Biochemist: A lone tryptophan sits in a loop beside tyrosine-rich strands at this site on a Bacteroides DUF3836 domain-containing protein.

Target: YKVKEGKYLERHLQYNYTHDEKGRVSAKEILKWNQDNSRFEKQYCLNFSYTDNEVNVEYLAWNSKAGDYTNVKAKAVYQMNENGMNYMAYNWNEKNNSWNLVAEHNATNWNNALLANR

Starting nanobody: QVQLQESGGGLVQAGGSLTLSCAVSGLTFDLDGMGWFRQAPGKEREFVAAILLILGLIYYTDSVKGRFTISRDNAKNTVFLQMNSLKPEDTAVYYCAADTALKIDETRELDGYDYWGQGTQVTVSS

Folding the sequences together gives this model.
């Protein structure tokens, strides 16, 4: 059940997916309904890139001043091997203009719905 | 219908440990993030910890850093909060929250999450 009079807390989201030539997800764009402007407004984008054994995911915030996704805030690297998956997460360090590794894990499962086989 | 169910709460003495879990059911879309919030009597609900499920980034409020650990079970839609070195001020109802499109800038905000559990009580006695 939803209240549609603008008093409910449900998020109005629009998801735009882009696929590469092999049918894999290459971008996921998130827009949010802005009641004041009566339109969907860009929020952030996840960019996916694939090599033989890696999936790289970048988080880019919308830069409304530039009219583009210029603010790379974070990324994750998923490395697949015969024993499972290695995972690294990074935050962008604006001061040093460099990536800081902030998480690292090994996993035996892989959620491939959005990352690999699409 | 998406449902979040917390478990693992209870009464523990100061210095003790508890592990909370949050199981998600009824979901037809992938989650993007999950978090833990808490509410002590007479206070507002406050951020405790969050994990971005695609990016894997983890955030904590300062008062729990080094004591609490958020983690996930990759085989199931389940997130855990390991709470060590508990203090009486950690006493609260702990709520699990989840979202399908969680902005990095909103990971600490109530408004960042559309789905909520009913809460589990944690009581830390001195």
């Amino acid at each position: 059940y939803k209240v549609k009079e603008g008093k409910y807390l449900e998020r109005h989201l629009q998801y735009n997916y882009t696929h590469d030539e092999k049918g894999r997800v290459s971008a996921k764009e998130i827009l949010k309904w802005n009641q004041d402007n009566s339109r969907f407004e860009k929020q952030y984008c996840l960019n996916f890139s694939y090599t033989d054994n890696e999936v790289n995911v970048e988080y880019l915030a919308w830069n409304s001043k530039a009219g583009d996704y210029t603010n790379v805030k974070a990324k994750a690297v998923y490395q697949m091997n015969e024993n499972g998956m290695n995972y690294m997460a990074y935050n962008w360090n604006e001061k040093n203009n460099s990536w800081n590794l902030v998480a690292e894990h090994n996993a035996t499962n892989w959620n491939n719905a959005l990352l690999a086989n699409r | 219908q998406v449902q979040l169910q917390e478990s693992g709460g209870g009464l523990v003495q100061a210095g003790g440990s508890l592990t909370l879990s949050c199981a998600v059911s009824g979901l037809t879309f992938d989650l993007d993030g999950m978090g833990w919030f808490r509410q002590a009597p007479g206070k507002e609900r406050e951020f405790v910890a969050a994990i971005l499920l695609i990016l894997g980034l983890i955030y904590y409020t300062d008062s729990v850093k080094g004591r609490f650990t958020i983690s996930r079970d990759n085989a199931k839609n389940t997130v855990f909060l390991q709470m060590n070195s508990l203090k009486p001020e950690d006493t609260a109802v702990y709520y699990c929250a989840a979202d399908t499109a969680l902005k990095i800038d909103e990971t600490r905000e109530l408004d960042g999450y559309d789905y909520w559990g009913q809460g589990t009580q944690v009581t830390v006695s001195s």

Structural biologist: That is target Trp110. All structures and outcomes here are a model's predictions, plausible but unverified by measurement. Numbering runs sequentially, without an antibody scheme, and mutations are always in the nanobody. Each candidate faces the incumbent, the best design so far.

Biochemist: Take Lys103→Asp + Ile104→Leu + Leu110→Arg, in CDR3. Lys103 touches target Gln43 and Tyr44, Ile104 holds Tyr59, and Leu110 has no steady partner. Is the prediction stronger, weaker or unchanged binding?

Structural biologist: Unchanged, so the start stays. Asp103 trades a hydrogen bond with target Gln43 for one with Tyr59, Leu104 adds Lys73, and Arg110 remains free.

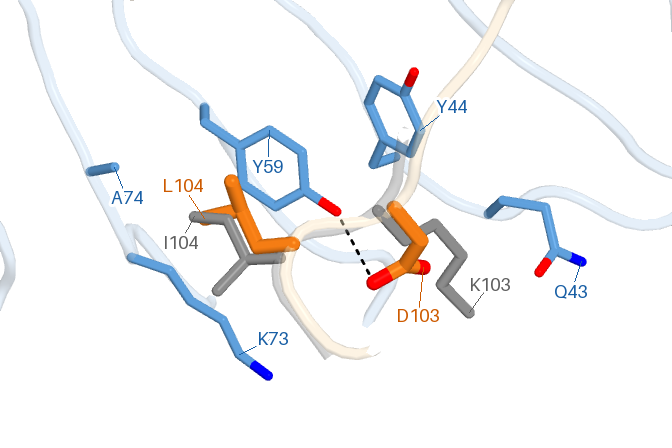
Ile104→Leu and Lys103→Asp near target Gln43, Tyr44, Tyr59 and Lys73, with old side chains gray, new ones orange and target residues blue. Each close-up shows one of several predicted models, with close polar atoms joined by dashes; a bond that most other predictions lack is treated as absent in the text.

Biochemist: Gly56→Val + Ile104→Val? CDR2's Gly56 bonds through its backbone to target Tyr87, and Ile104 lies against Tyr59. Which way does predicted affinity move?

Structural biologist: Sharply downward, with no reliable pose. Valine may not fit glycine's space or backbone shape, but either mutation could be responsible.

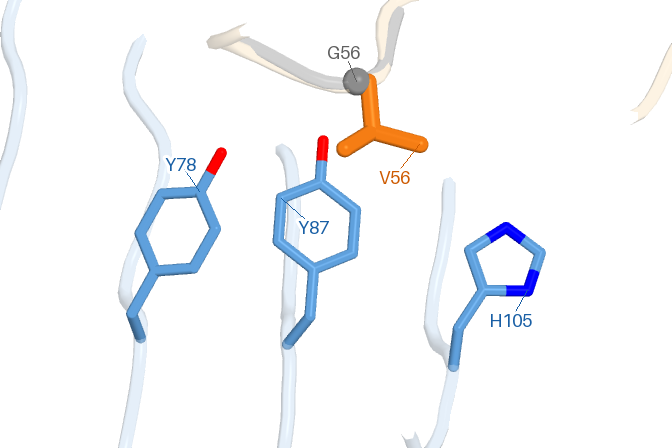
Gly56→Val overlaid on the incumbent's pose, near target Tyr78 and Tyr87.

Biochemist: What affinity change is expected from Thr100→Asp + Lys103→Asp? Thr100 hydrogen-bonds to target Tyr15, and Lys103 to Gln43.

Structural biologist: None to speak of. Asp100 keeps target Tyr15, Asp103 bonds to Tyr59, and nanobody Asp105 gains a salt bridge to Lys73, without evident net benefit.

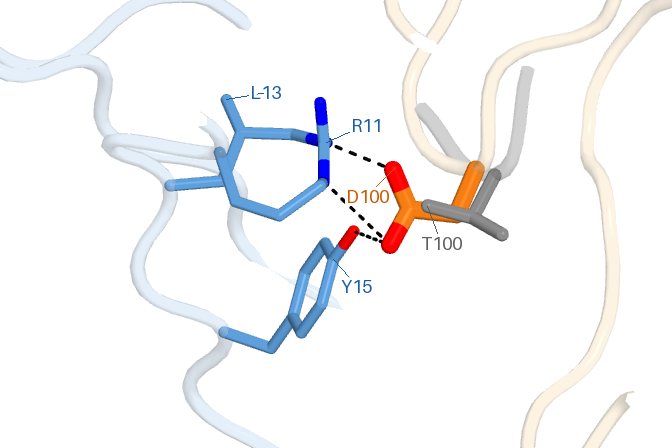
Thr100→Asp near target Arg11, Leu13 and Tyr15.

Biochemist: Sort Lys103→Asp + Ile104→Leu + Asp111→Asn as stronger, weaker or unchanged. The first two touch target Gln43, Tyr44 and Tyr59; Asp111 grazes Arg11.

Structural biologist: Stronger, by prediction, and it becomes the incumbent. Asp103 bonds to target Tyr59, Leu104 reaches Lys73, and nanobody framework Arg72 settles against target Trp110. The same pair was neutral alongside Arg110, suggesting the third mutation matters, though Asn111 makes no steady contact to explain it.

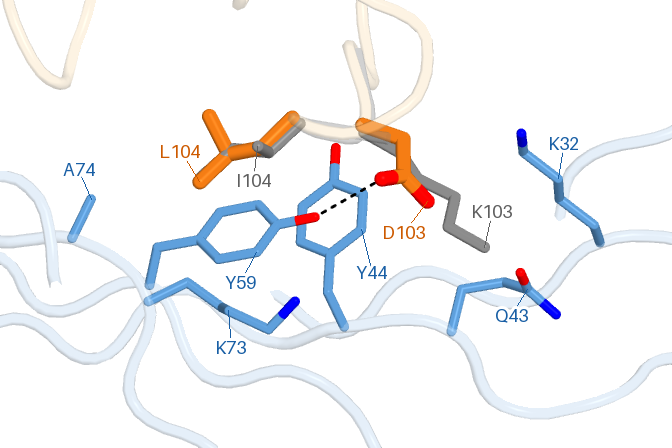
Lys103→Asp and Ile104→Leu near target Gln43, Tyr44, Tyr59 and Lys73.

Biochemist: Predict the direction for Leu102→Gly + Asp103→Asn. Leu102's backbone bonds to target Tyr44, while Asp103 engages Tyr44 and Tyr59.

Structural biologist: Neither; affinity is likely unchanged, and the incumbent stays. The pose shifts and both new residues only brush the tyrosines. New bonds from nanobody Asp30 and Tyr115 may compensate.

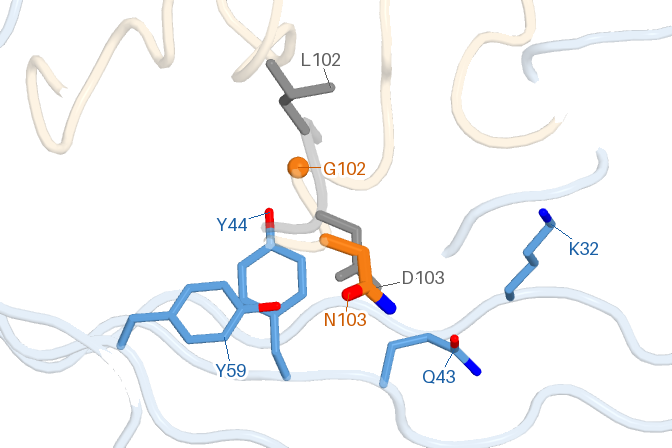
Asp103→Asn and Leu102→Gly near target Gln43, Tyr44 and Tyr59.

Biochemist: What is expected of Leu55→Tyr + Asp99→Gly? CDR2's Leu55 nestles among target Leu46, Val57, Tyr59 and Lys75; Asp99 skims Leu13.

Structural biologist: A large predicted decrease, without a dependable pose. Tyrosine may crowd that largely hydrophobic patch, or glycine may loosen CDR3.

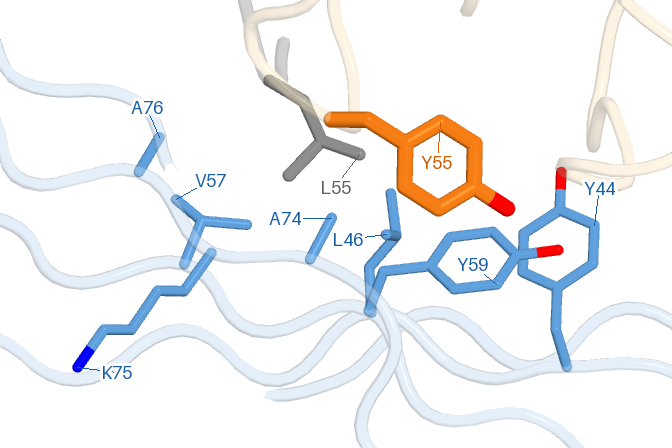
Leu55→Tyr overlaid on the incumbent's pose, near target Leu46, Val57, Tyr59 and Lys75.

Biochemist: Thr100→Asp + Leu110→Arg: stronger, weaker or unchanged? Thr100 bonds to target Tyr15 and Lys28, and Leu110 is unengaged.

Structural biologist: A stronger predicted binder, so both are carried forward. Asp100 keeps those bonds and adds salt bridges to target Lys2 and Lys4; nanobody Asp99 and Asp114 also reach Lys4. Arg110 stays free. Charge pairing plausibly helps, but both mutations appeared in neutral candidates, so context matters.

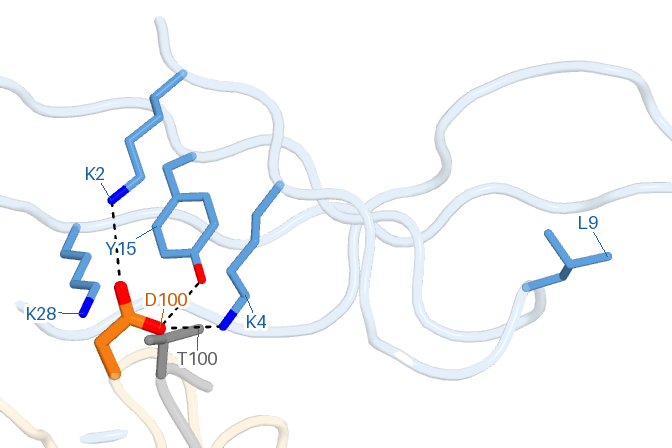
Thr100→Asp near target Lys2, Lys4, Tyr15 and Lys28.

Biochemist: Where does Leu57→Ile + Asp100→Tyr + Tyr115→Asn send affinity? Leu57 rests on target Asn91, Asp100 has those bonds and bridges, and Tyr115 grazes Lys4.

Structural biologist: Likely far downward. Ile57 moves to target Ala89 and Val102, and Asn115 has no partner. Tyr100 loses both bridges and the Tyr15 hydrogen bond, a plausible part of the cost.

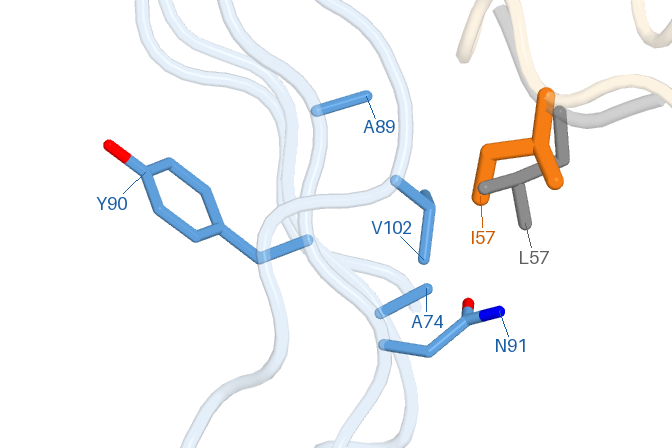
Leu57→Ile near target Ala89, Asn91 and Val102.

Biochemist: What change is expected from Leu55→Tyr + Gly112→Thr + Tyr113→Phe? Leu55 touches target Tyr59 and Lys75, Gly112's backbone bonds to Arg11, and Tyr113 is free.

Structural biologist: A steep predicted decrease, with no trustworthy pose. Tyr55 again comes under suspicion, though it never appears alone.

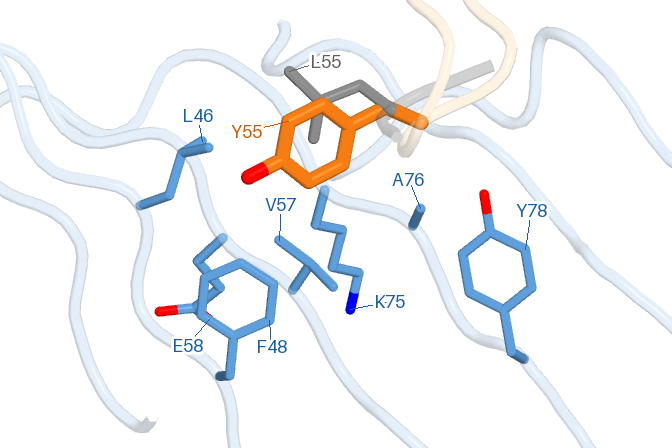
Leu55→Tyr overlaid on the incumbent's pose, near target Leu46, Phe48, Val57 and Lys75.

Biochemist: How would you class Asp30→Trp + Leu57→Glu + Asp100→Thr? CDR1's Asp30 brushes target Leu114, Leu57 meets Asn91, and Asp100 holds Tyr15 and the lysines.

Structural biologist: Predicted weaker, in a different pose. Trp30 finds target Tyr78, Met85 and Trp110, and Glu57 bonds to Tyr44, but Thr100 only skims Lys28. The new contacts apparently cannot replace the old arrangement.

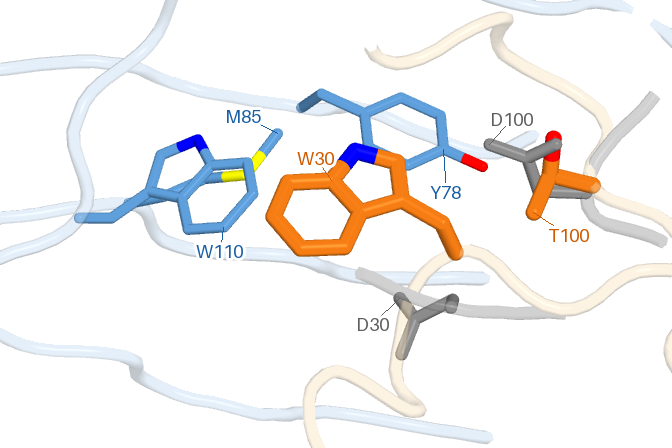
Asp30→Trp and Asp100→Thr, with the incumbent overlaid on the new pose and target Tyr78, Met85 and Trp110 drawn.

Biochemist: Which direction for Asp103→Lys + Leu104→Ile? Currently these positions contact target Tyr44, Tyr59 and Lys73.

Structural biologist: Affinity likely plunges, and no pose is convincing. The starting design accommodated both residues, so their suitability seems to depend on the surrounding loop.

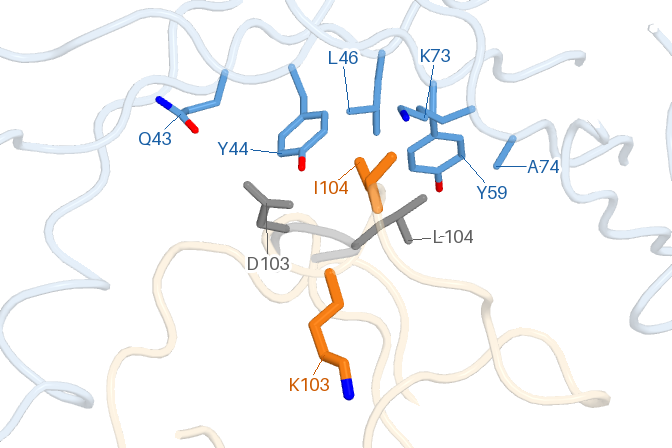
Leu104→Ile and Asp103→Lys near target Tyr44, Tyr59 and Lys73.

Biochemist: What do you expect from Leu52→His + Glu109→Thr, in CDR2 and CDR3? Neither position steadily touches the target.

Structural biologist: A predicted increase, making a new incumbent. Neither new residue makes steady contact, and nanobody Asp99 and Asp114 lose their bridges to target Lys4. The contacts don't explain this gain.

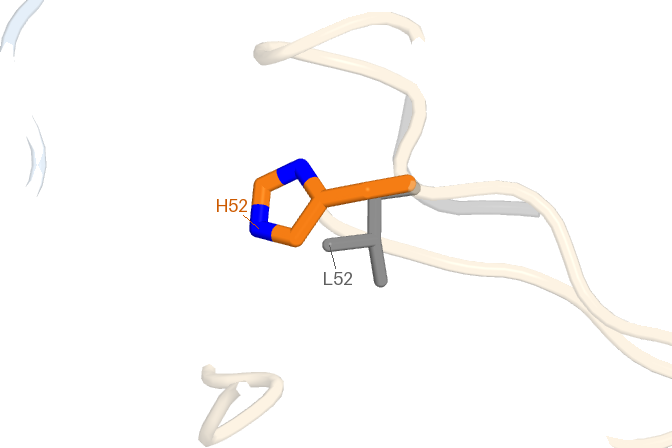
Leu52→His, with no target residue close enough to draw.

Biochemist: Asp100→His + Leu104→Ile: stronger, weaker or unchanged? Asp100 now bonds to target Tyr15 and Lys28, and Leu104 holds Tyr59.

Structural biologist: Weaker, the model predicts. Ile104 keeps target Tyr59, but His100 loses the Tyr15 hydrogen bond, and nanobody Glu106 loses bridges to Arg11 and Lys32. Those polar losses may outweigh gains elsewhere.

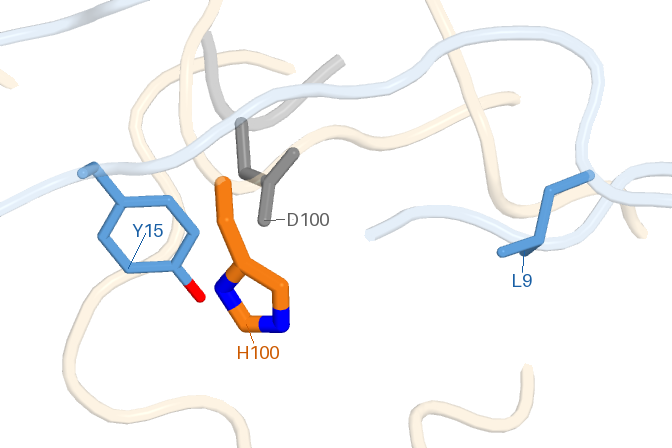
Asp100→His near target Leu9 and Tyr15.

Biochemist: Predict the shift for Asp32→Met + Asp99→Ser. CDR1's Asp32 forms a salt bridge with target Lys28, and Asp99 with Arg11.

Structural biologist: Likely far downward. Met32 lies against target Lys28, Ile30 and Leu46, and Ser99 hydrogen-bonds to Arg11. Neutral side chains seem poor substitutes for two charge pairs.

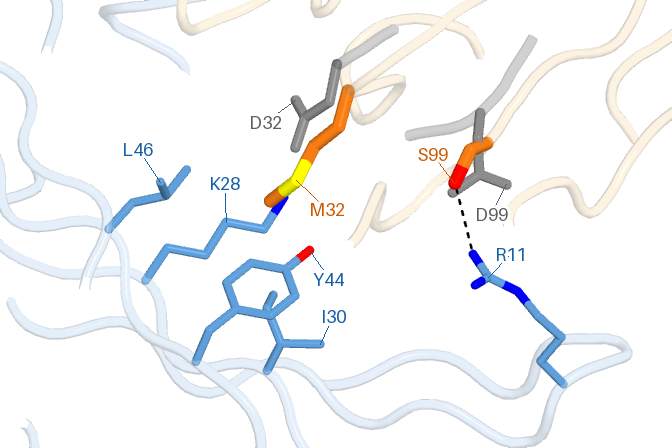
Asp32→Met and Asp99→Ser near target Arg11, Lys28, Ile30 and Leu46.

Biochemist: What change is expected for Asp30→Ser + Leu55→Ile? Asp30 touches target Ala113, and Leu55 occupies its hydrophobic patch.

Structural biologist: A predicted decrease. The pose shifts and Ser30 loses contact, while Ile55 keeps leucine's partners. Either that loss or isoleucine's different branching could matter.

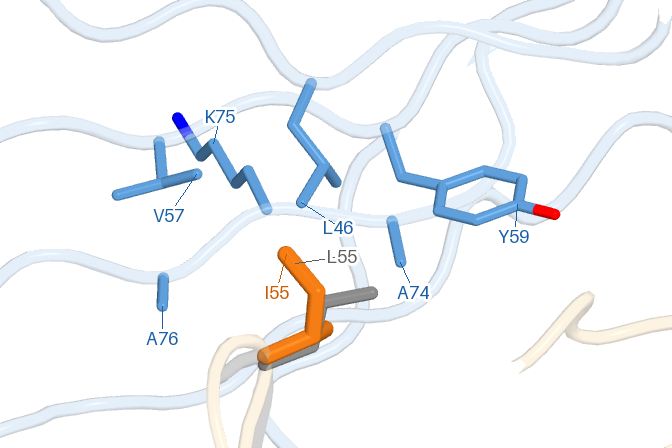
Leu55→Ile near target Leu46, Val57, Tyr59 and Lys75.

Biochemist: Where does Leu53→Arg + Asp99→Tyr + Asp100→Gly belong? Leu53 grazes target Tyr78, Asp99 pairs with Arg11, and Asp100 bonds to Tyr15 and Lys28.

Structural biologist: Among the much weaker predicted binders. Arg53 makes only glancing contact, Tyr99 disengages, and Gly100 retains just its backbone bond to target Lys28. Removing acids beside a basic surface probably contributes.

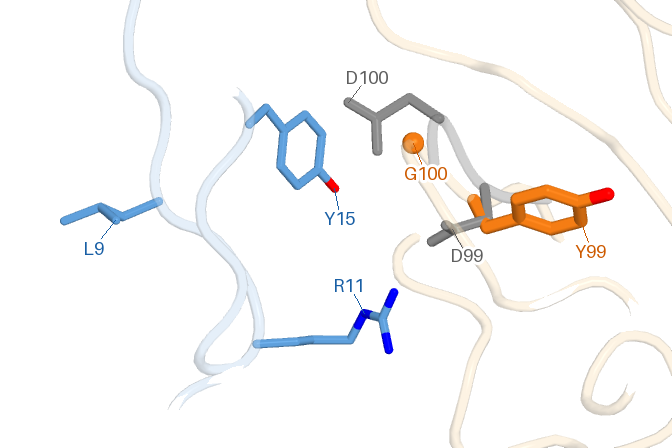
Asp100→Gly and Asp99→Tyr near target Leu9, Arg11 and Tyr15.

Biochemist: Which way for Asp32→Arg + Asp103→Glu? Asp32 pairs with target Lys28, and Asp103 engages Tyr44 and Tyr59.

Structural biologist: Steeply downward in predicted affinity, with no credible pose. Arginine could repel target Lys28, and glutamate may be too long for the Tyr59 bond.

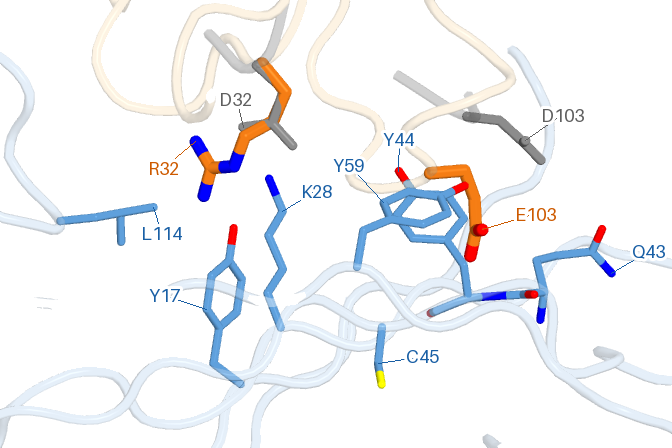
Asp32→Arg and Asp103→Glu overlaid on the incumbent's pose, near target Lys28, Tyr44 and Tyr59.

Biochemist: What is expected from Asp32→Tyr + Leu53→Val + Leu104→Arg? Their present target partners are Lys28, Tyr78 (faintly) and Tyr59, respectively.

Structural biologist: A large predicted decrease, and the pose is uncertain. Tyr32 cannot form the salt bridge, and Arg104 puts charge at a hydrophobic contact; either could hurt.

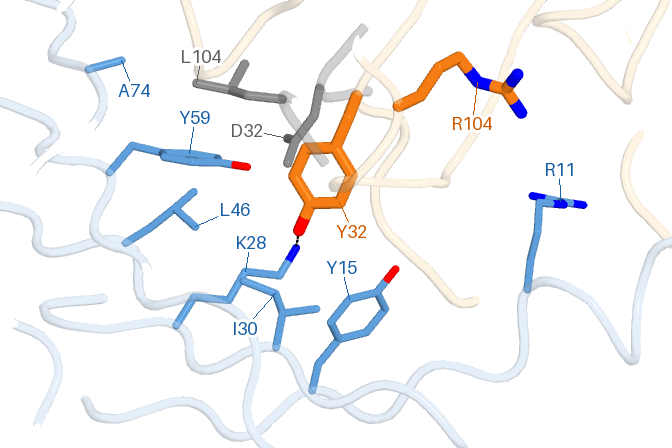
Asp32→Tyr and Leu104→Arg near target Lys28, Ile30, Leu46 and Tyr59.

Biochemist: Which design comes out best overall?

Structural biologist: The incumbent carrying Leu52→His + Thr100→Asp + Lys103→Asp + Ile104→Leu + Glu109→Thr + Leu110→Arg + Asp111→Asn. It is predicted to bind far better than the start, with a confidently modelled interface.

Final nanobody: QVQLQESGGGLVQAGGSLTLSCAVSGLTFDLDGMGWFRQAPGKEREFVAAIHLILGLIYYTDSVKGRFTISRDNAKNTVFLQMNSLKPEDTAVYYCAADDALDLDETRTRNGYDYWGQGTQVTVSS

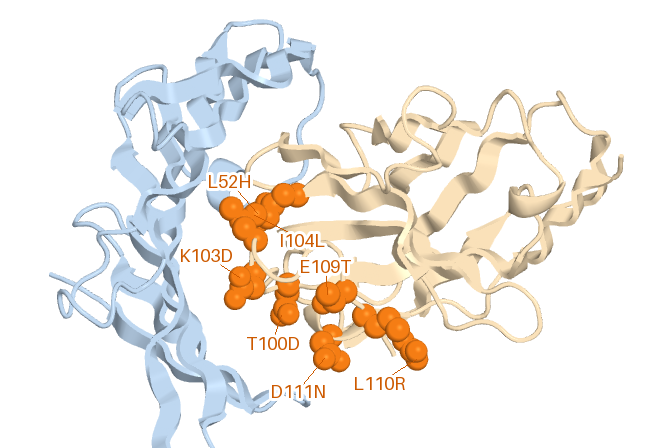
The final complex, with the target pale blue, the nanobody pale orange and mutated side chains as orange spheres.

Biochemist: So what does this target want?

Structural biologist: The predictions favor acids facing its basic residues: nanobody Asp32 against target Lys28, and Asp99, Glu106 and Asp114 around Arg11. They favor short hydrogen-bonding side chains at its tyrosines, with nanobody Asp100 at Tyr15 and Asp103 at Tyr59. Aliphatic residues suit the hydrophobic patch: nanobody Ile54 and Leu55 cover target Leu46, Phe48, Val57 and Tyr59, with Leu104 also on Tyr59. CDR3 backbone bonds to target Arg11, Tyr44 and Tyr59 complete the grip, along with framework Arg72 against target Trp110.

The predictions discourage replacing the nanobody's acids at 32, 99 and 100, enlarging Gly56 or Leu55, and putting positive charge at 103 or 104 in the final loop. Because mutations always came in groups, those warnings apply most firmly to the combinations tried.